The surface this antibody Fv covers on bacterial 7,8-dihydroneopterin aldolase is mostly helical, with a glutamate-rich stretch, a neighbouring basic stretch and hydrophobic side chains among the charges.

Target sequence: MDKILLNNMCFYGYHGVLPEETKLGQKFFIDMEIFLDLEAAGRTDDIAKSISYAEVFEIVKEVTQGEPYQLIEALAHGIAKRVLSTYNSIDSVLVRVKKPEAPVPGSYDYFGVEIVRRQNG

Starting Fv: VH: EVTLKESGPALVKPTQTLTLTCTFSGFSLATSKGEYGWIRQPPGKALEWLANIYFFNRKVYNPSLKNRLTISKDTSKNQVVLTMTNMDPVDTATYYCARIENLIKFVWGQGTMVTVSS VL: DIQMTQSPSSLSASVGDRVTITCLASEDLLNWLAWYQQKPGKAPKLLIYAARKLQSGVPSRFSGSGSGTDYTLTISSLQPEDFATYYCQQSDELPFTFGGGTKVEIK

A model of the two together, with the target as the first chain:
């Protein structure tokens, strides 16, 4: 199935349970894949037949910069649910939340979660 | 300070189209990022969300009323406008406009009562 | 659509009483829930957002609790100005939906 990509959206947030997370905050990076049929948009070159990734970016920003979650699983779910409820034409979304600055000593790129949610279920 | 004021007719006859205007003060729709909407409350009954419009003009409607509602934004007049077709006495309610902050906080106007009767 | 079931629909209480109002959602809201107070002829006033966060300027006798599908508004010591109708509202998904309201009356 066709998809729209929104990769590596960076927001500062306070999600987590540790004091250094809830008080100092950290950067969160969000990836999203929006699965929908893009054939009509591609055949007609009509922006109205697709989903604006600029609009989705603002929604992701609002959820991520809103009230903090304890778990990034919940943040990812909240993002997915808001986007799915706003655009009826979306079949499913993949949401990845990445914490490159997680308070875990060591050398790594990031820890995170990735979820998939379907329209209606 | 931001204020919201609803205006429109107090009385509408059945089958007519209702047009309500929400005028913002202390705030510019042209330059601000926000989400704006309408909610109604029939006398003595629960609140019912009607429609929202995003600053980028994405519009979302209550599915039960989708075919009757149109929401729009007029930045030159600093207004958000709701149009509701085919009014019926059951649509008698106080209509509120609102600004939505952080997707979870509604900041309400004072409301305007609309009565639909013969 | 997320159905919001609010209980009780009304209650009678005296000044100083502890009042508890519940709101049951048909789906997990992930704490995307607000509580509003409405007095006759007035617009709703936000009390609690994100299930438990107190809005600025709201007295600390108001508190929110719960998670998942079950949420509660508590007034620890009822005051004369607290006699009103209270609504829960979910903002987890569109359409936004409200509970049926709880009218708090003087006993």
């Amino acid at each position: 199935m066709d998809k729209i990509l929104l990769n590596n959206m960076c927001f500062y947030g306070y999600h987590g349970v540790l004091p250094e997370e809830t008080k100092l905050g950290q950067k969160f990076f969000i990836d999203m894949e929006i699965f929908l049929d893009l054939e009509a948009a591609g055949r007609t070159d009509d922006i109205a037949k697709s989903i604006s990734y600029a609009e989705v970016f603002e929604i992701v920003k609002e959820v991520t910069q809103g009230e903090p979650y304890q778990l990034i699983e919940a943040l990812a779910h909240g993002i997915a649910k808001r986007v799915l409820s706003t655009y009826n034409s979306i079949d499913s979304v993949l949401v990845r939340v990445k914490k490159p600055e997680a308070p875990v000593p060591g050398s790594y790129d990031y820890f995170g979660v990735e979820i998939v949610r379907r329209q209606n279920g | 300070e931001v204020t919201l004021k609803e205006s429109g007719p107090a009385l509408v006859k059945p089958t007519q189209t209702l047009t309500l205007t929400c005028t913002f003060s202390g705030f510019s729709l042209a330059t601000s990022k926000g989400e704006y909407g309408w909610i109604r409350q029939p006398p003595g009954k629960a609140l019912e969300w009607l429609a929202n419009i995003y600053f980028f003009n994405r519009k979302v409607y209550n599915p039960s009323l989708k075919n009757r509602l149109t929401i729009s934004k007029d930045t030159s007049k600093n207004q958000v406008v709701l149009t509701m077709t085919n009014m019926d006495p059951v649509d008698t309610a106080t209509y509120y406009c609102a600004r939505i902050e952080n997707l979870i906080k509604f900041v309400w106007g004072q409301g305007t009562m609309v009565t639909v009767s013969s | 659509d997320i159905q919001m079931t609010q209980s009780p629909s009304s209650l009678s209480a005296s000044v100083g009483d502890r009042v508890t109002i519940t709101c049951l959602a048909s789906e997990d809201l992930l704490n995307w829930l607000a509580w509003y107070q409405q007095k006759p002829g007035k617009a709703p006033k936000l009390l609690i957002y994100a299930a438990r966060k107190l809005q600025s300027g709201v007295p600390s006798r108001f508190s929110g609790s719960g998670s998942g599908t079950d949420y509660t508004l508590t007034i620890s010591s009822l005051q004369p100005e607290d006699f009103a109708t209270y609504y829960c509202q979910q903002s987890d998904e569109l359409p936004f939906t409200f509970g049926g309201g709880t009218k708090v009356e003087i006993k």

The structures are computed, and each outcome reflects a prediction about the interface, not a measured affinity. Numbering runs sequentially along each chain. Binder residues are marked VH or VL, and unmarked residues are the target's. Each trial modifies the baseline, the best design so far.

What does VL Leu30Ile + VL Asp92Leu do to the starting design? The pair is expected to help greatly and becomes the baseline. VL Ile30 keeps the leucine's contact with His77 and also reaches Tyr69 and Ala74. VL Leu92 gives up a salt bridge to Lys81 but still rests against it, plausibly along the lysine's hydrocarbon stem.

Elsewhere, VL Trp32 loses its packing with Tyr69, while polar links appear: a salt bridge from VH Glu35 to Arg82, and hydrogen bonds from VH Asn102 to Glu62 and from the VH Leu103 backbone to Arg82. Neither substitution can be credited alone.

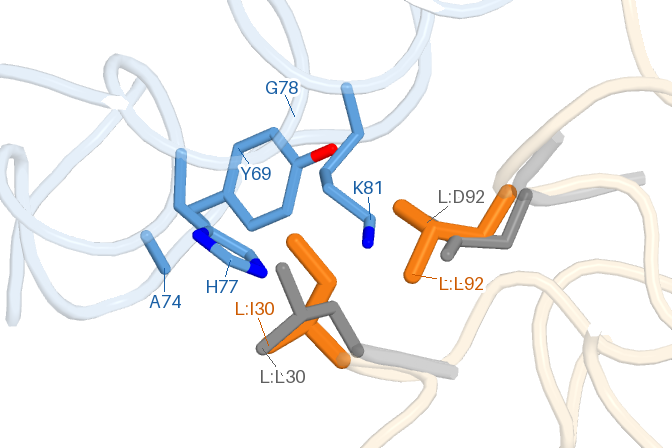
VL Leu30Ile + VL Asp92Leu near Tyr69, His77 and Lys81, with old side chains gray, new ones orange and target residues blue. Each close-up shows one of several predicted models, with close polar atoms joined by dashes; the description keeps to bonds found in a majority of the models.

How does VH Glu35Gly + VH Tyr54Leu + VL Glu93Asp fare? It is expected to hurt badly, and the Fv can no longer be placed reliably. In the baseline, VH Glu35 pairs with Arg82, VL Glu93 pairs with Lys81, and VH Tyr54 hydrogen-bonds to Arg82 and Thr86. Taking polar partners from Arg82 may contribute to the drop.

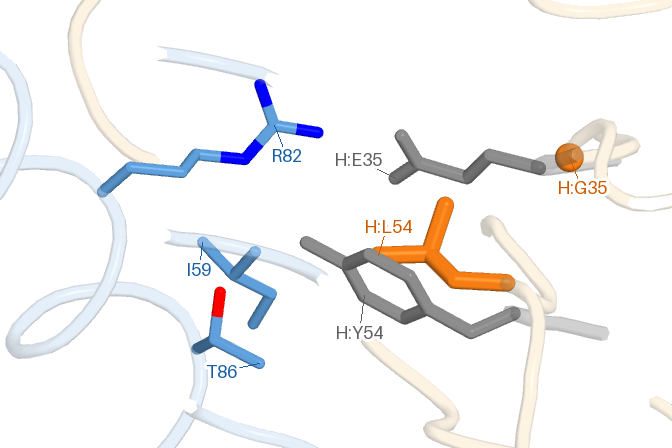
VH Tyr54Leu + VH Glu35Gly overlaid on the baseline pose, near Ile59, Arg82 and Thr86.

What about VH Tyr54Leu alone? This is expected to hurt, though less severely. The tyrosine lies against Ile59 and Thr86 besides making its hydrogen bonds, whereas leucine only grazes Thr86, and VH Val60 loses touch with that residue. In this setting, a shorter side chain without a hydroxyl apparently cannot stand in.

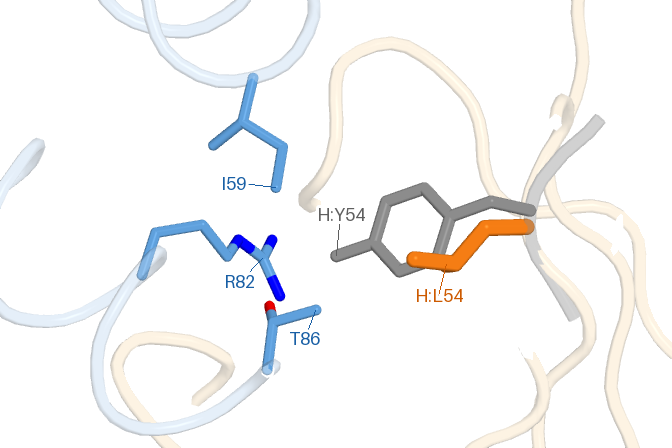
VH Tyr54Leu beside Ile59, Arg82 and Thr86.

What follows from VH Phe56Ala + VH Arg58Thr + VH Leu103Trp? Together they are expected to hurt greatly. VH Ala56 has no stable contact where phenylalanine meets Glu55, Glu58 and Ile59, and VH Thr58 touches Thr86 without arginine's hydrogen bond. VH Trp103 lies on Lys81 and Arg82, abandoning leucine's contacts with Glu62 and Val63. The pose shifts, perhaps to accommodate the bulky indole, but the effects cannot be separated.

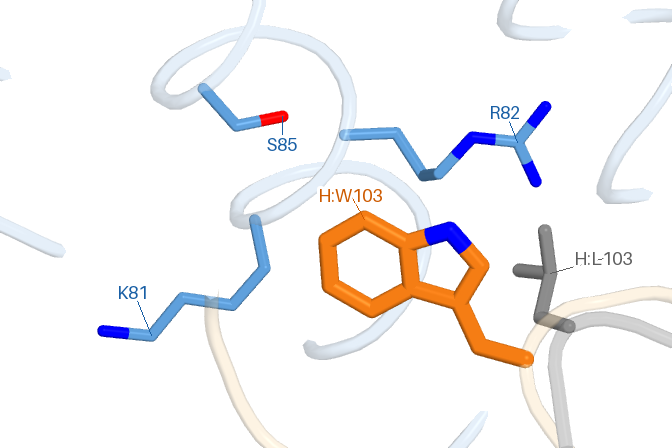
VH Leu103Trp near Lys81, Arg82 and Ser85, with the old binder overlaid on the new pose.

What is the effect of VH Phe56Tyr? The added hydroxyl is expected to hurt a great deal. The ring keeps Glu55 but exchanges Glu58 and Ile59 for Ala54, while VH Tyr54 loses Ile59 and its hydrogen bond to Thr86. The cost may come from losing these contacts with no new hydrogen bond in return.

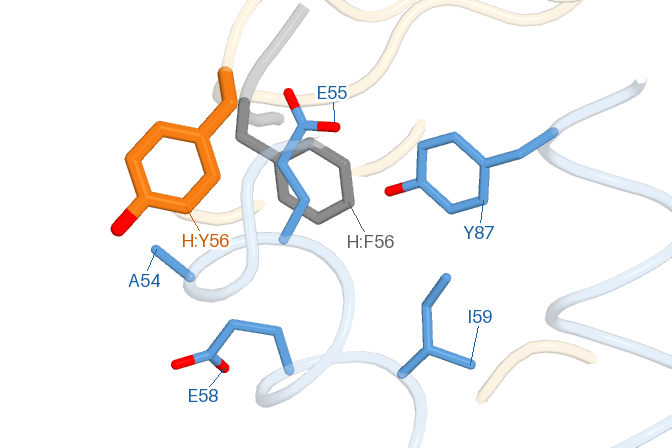
VH Phe56Tyr among Ala54, Glu55, Glu58 and Ile59.

How does VH Arg58Thr + VH Val60His compare? The pair is expected to hurt. VH Thr58 hydrogen-bonds to Glu55 instead of the Thr86 backbone and stays against Tyr87. VH His60 merely brushes Ser85, whereas valine sits against Thr86. Nearby, VH Phe56 loses Glu58 and Ile59 as VH Tyr54 and VH Phe55 gain Glu55.

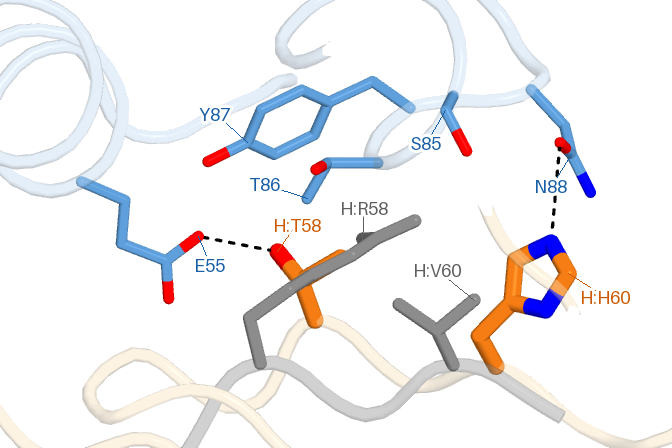
VH Arg58Thr + VH Val60His near Glu55, Ser85, Thr86 and Tyr87.

Where does VH Phe56Asp + VH Val60Leu + VH Leu103Met lead? It is expected to hurt severely, leaving no dependable pose. Aspartate would put negative charge beside Glu55 and Glu58, a plausible source of repulsion. The packing of VH Val60 on Thr86 and VH Leu103 on Glu62, Val63 and Arg82 is also at stake.

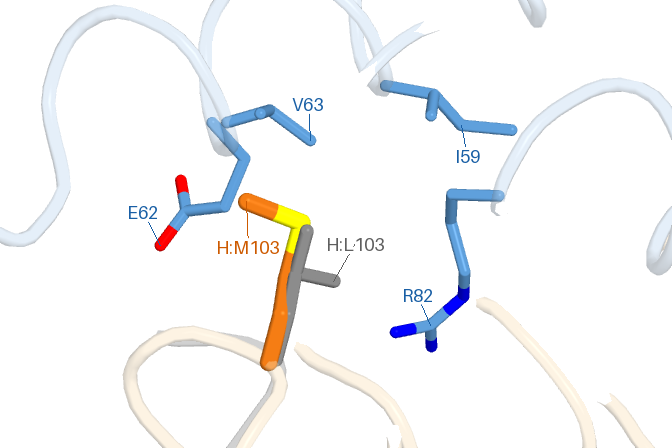
VH Leu103Met overlaid on the baseline pose, near Ile59, Glu62, Val63 and Arg82.

What comes of VH Glu35Arg + VH Leu103Lys? These substitutions are expected to hurt greatly. VH Arg35 pairs with Glu62 but sets a positive charge beside Arg82, the glutamate's partner. VH Lys103 leaves leucine's site for Glu67, and VH Asn102 loses its bond to Glu62. Repulsion and lost hydrophobic packing probably both contribute.

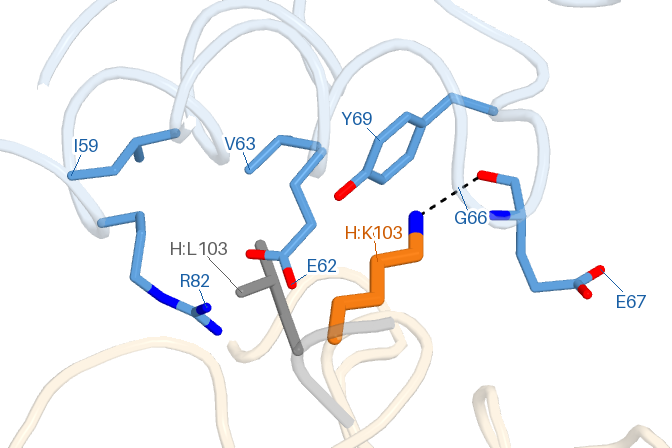
VH Leu103Lys near Glu62, Val63, Glu67 and Arg82.

And VH Arg58Thr by itself? It is expected to help and joins the baseline. Threonine keeps Tyr87 and replaces the bond to Thr86 with side-chain and backbone hydrogen bonds to Glu55, whose carboxylate suits a short hydroxyl donor. VH Lys33 also ceases to crowd the like-charged Lys61, although VH Tyr54 loses its bond to Thr86. By comparison, histidine is the likely liability in VH Arg58Thr + VH Val60His.

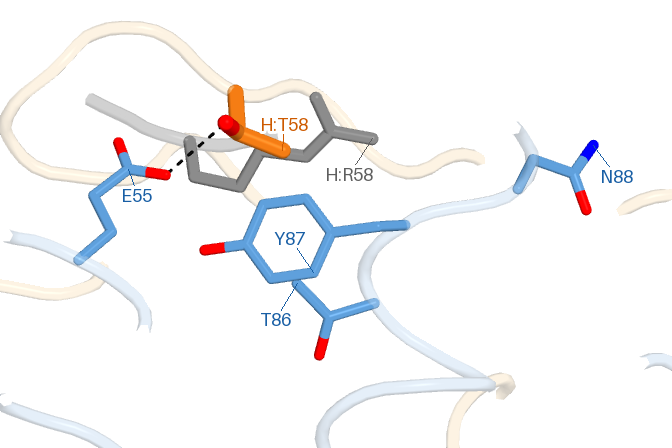
VH Arg58Thr beside Glu55, Thr86 and Tyr87.

What happens with VH Tyr54Leu + VH Phe56Gln + VL Ile30Leu? The combination is expected to help, and all three substitutions carry forward. VH Gln56 gives up Ala54 but adds a hydrogen bond to Ser52 and retains Glu55, while VH Phe55 settles against Ala54, Glu55 and Glu58. The restored VL Leu30 touches Tyr69, as isoleucine does.

VH Leu54 matches tyrosine's contacts with Glu55 and Thr86. Leucine may be acceptable now because the tyrosine has no hydrogen bonds left to lose. Which substitution supplies the gain is unresolved.

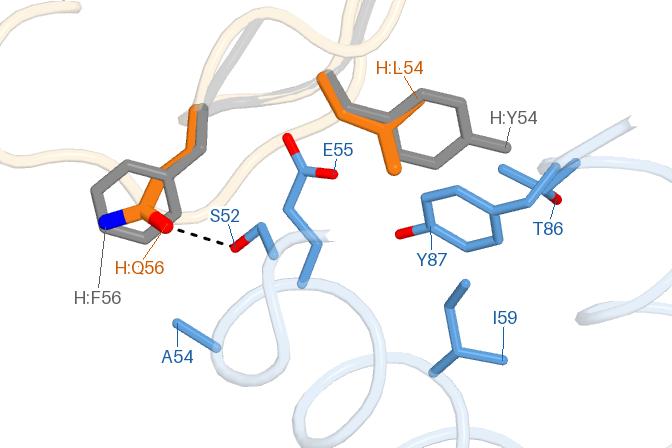
VH Phe56Gln + VH Tyr54Leu near Ser52, Ala54, Glu55 and Thr86.

How does VL Leu94Asn + VL Phe96Tyr turn out? The pair is expected to hurt badly, and the Fv's placement becomes uncertain. Both original side chains lie against Arg82, and VL Leu94 also meets Ser85. More polar replacements may suit the arginine's hydrocarbon stem poorly.

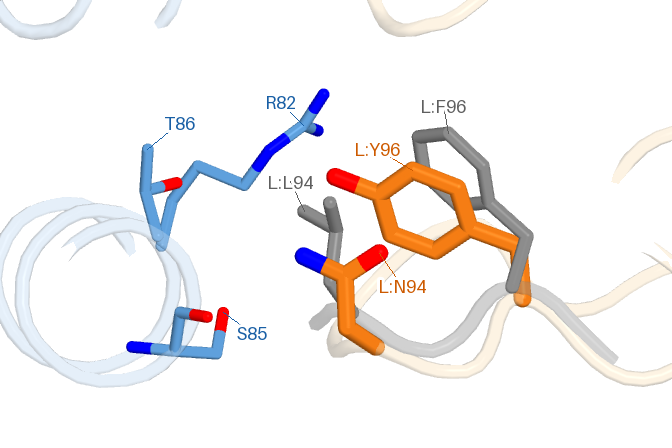
VL Leu94Asn + VL Phe96Tyr overlaid on the baseline pose, near Arg82, Ser85 and Thr86.

What does VH Gln56Arg + VL Glu93Ser do? It is expected to make little difference, so the baseline stands. VH Arg56 loses the hydrogen bond to Ser52 but stays against Ser52 and Glu55 and adds Ala54. VL Ser93 touches Lys81 without glutamate's salt bridge. Those polar links may be dispensable, or the changes may offset each other.

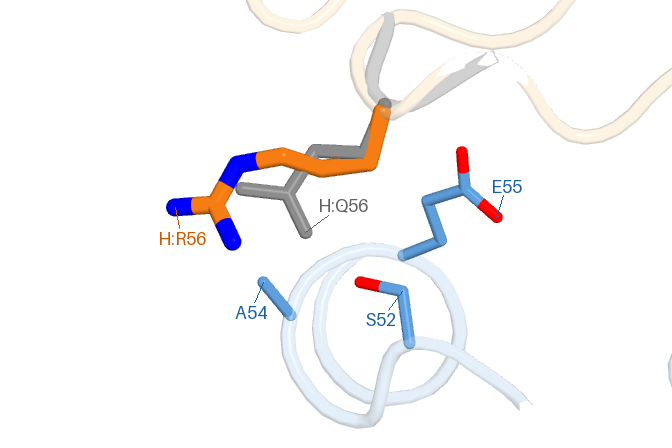
VH Gln56Arg beside Ser52, Ala54 and Glu55.

What results from VH Glu35Ile + VH Leu103Pro + VL Leu30Pro? This set is expected to hurt severely, and no trustworthy pose emerges. Isoleucine cannot form glutamate's salt bridge to Arg82. The prolines may distort the loops that hold VH Leu103 against Ile59, Glu62 and Arg82, and VL Leu30 against Tyr69.

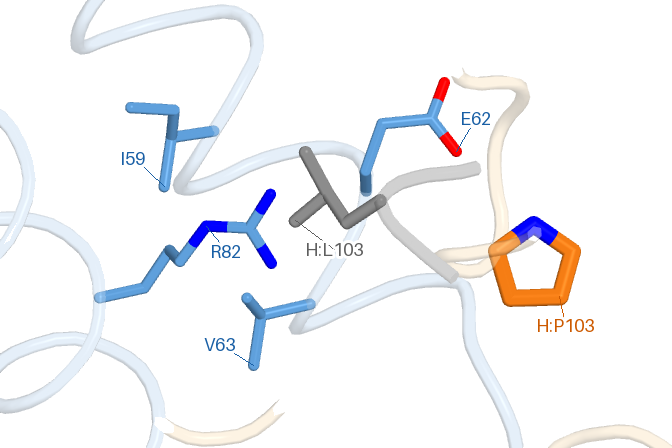
VH Leu103Pro overlaid on the baseline pose, near Ile59, Glu62, Val63 and Arg82.

How about VL Leu92Val? It is expected to be roughly neutral and is not kept. Valine rests on Lys81 as leucine does, and VL Leu30 gains a backbone hydrogen bond to Tyr69. Either branched side chain seems adequate here.

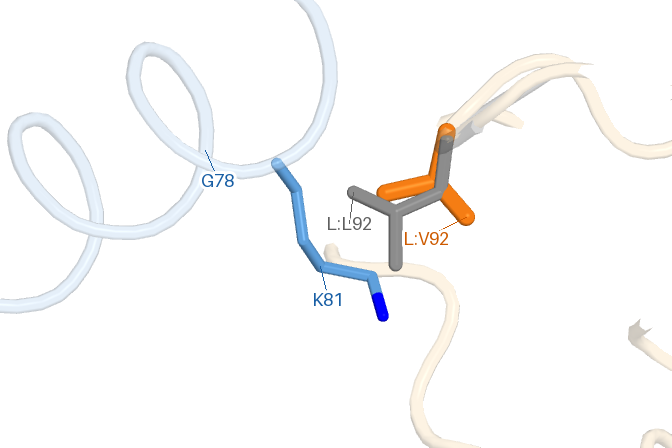
VL Leu92Val beside Gly78 and Lys81.

The best design overall carries VH Tyr54Leu + VH Phe56Gln + VH Arg58Thr + VL Asp92Leu. Its interface is confidently modelled and predicted to be far better than the starting one.

Final Fv: VH: EVTLKESGPALVKPTQTLTLTCTFSGFSLATSKGEYGWIRQPPGKALEWLANILFQNTKVYNPSLKNRLTISKDTSKNQVVLTMTNMDPVDTATYYCARIENLIKFVWGQGTMVTVSS VL: DIQMTQSPSSLSASVGDRVTITCLASEDLLNWLAWYQQKPGKAPKLLIYAARKLQSGVPSRFSGSGSGTDYTLTISSLQPEDFATYYCQQSLELPFTFGGGTKVEIK

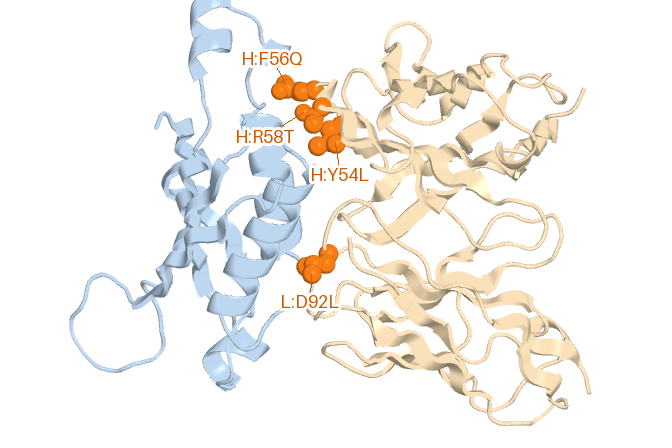
The final complex, with the target pale blue, the binder pale orange and side chains that differ from the start as orange spheres.

The predictions favor surrounding Arg82 with an acid at VH position 35 and hydrophobic side chains at VH 103, VL 94 and VL 96, although these positions change only in combinations. Beside Lys81, leucine or valine suits VL 92. Near Glu55 and Thr86, threonine is favored at VH 58, with valine retained at VH 60. Leucine at VH 54 and glutamine at VH 56 work together once that threonine is present.

The predictions argue against positive charge at VH 35, tryptophan, lysine or proline at VH 103, and more polar residues at VL 94 and VL 96. Tyrosine or aspartate at VH 56, and leucine alone at VH 54, also look unfavorable, at least while VH 58 is arginine.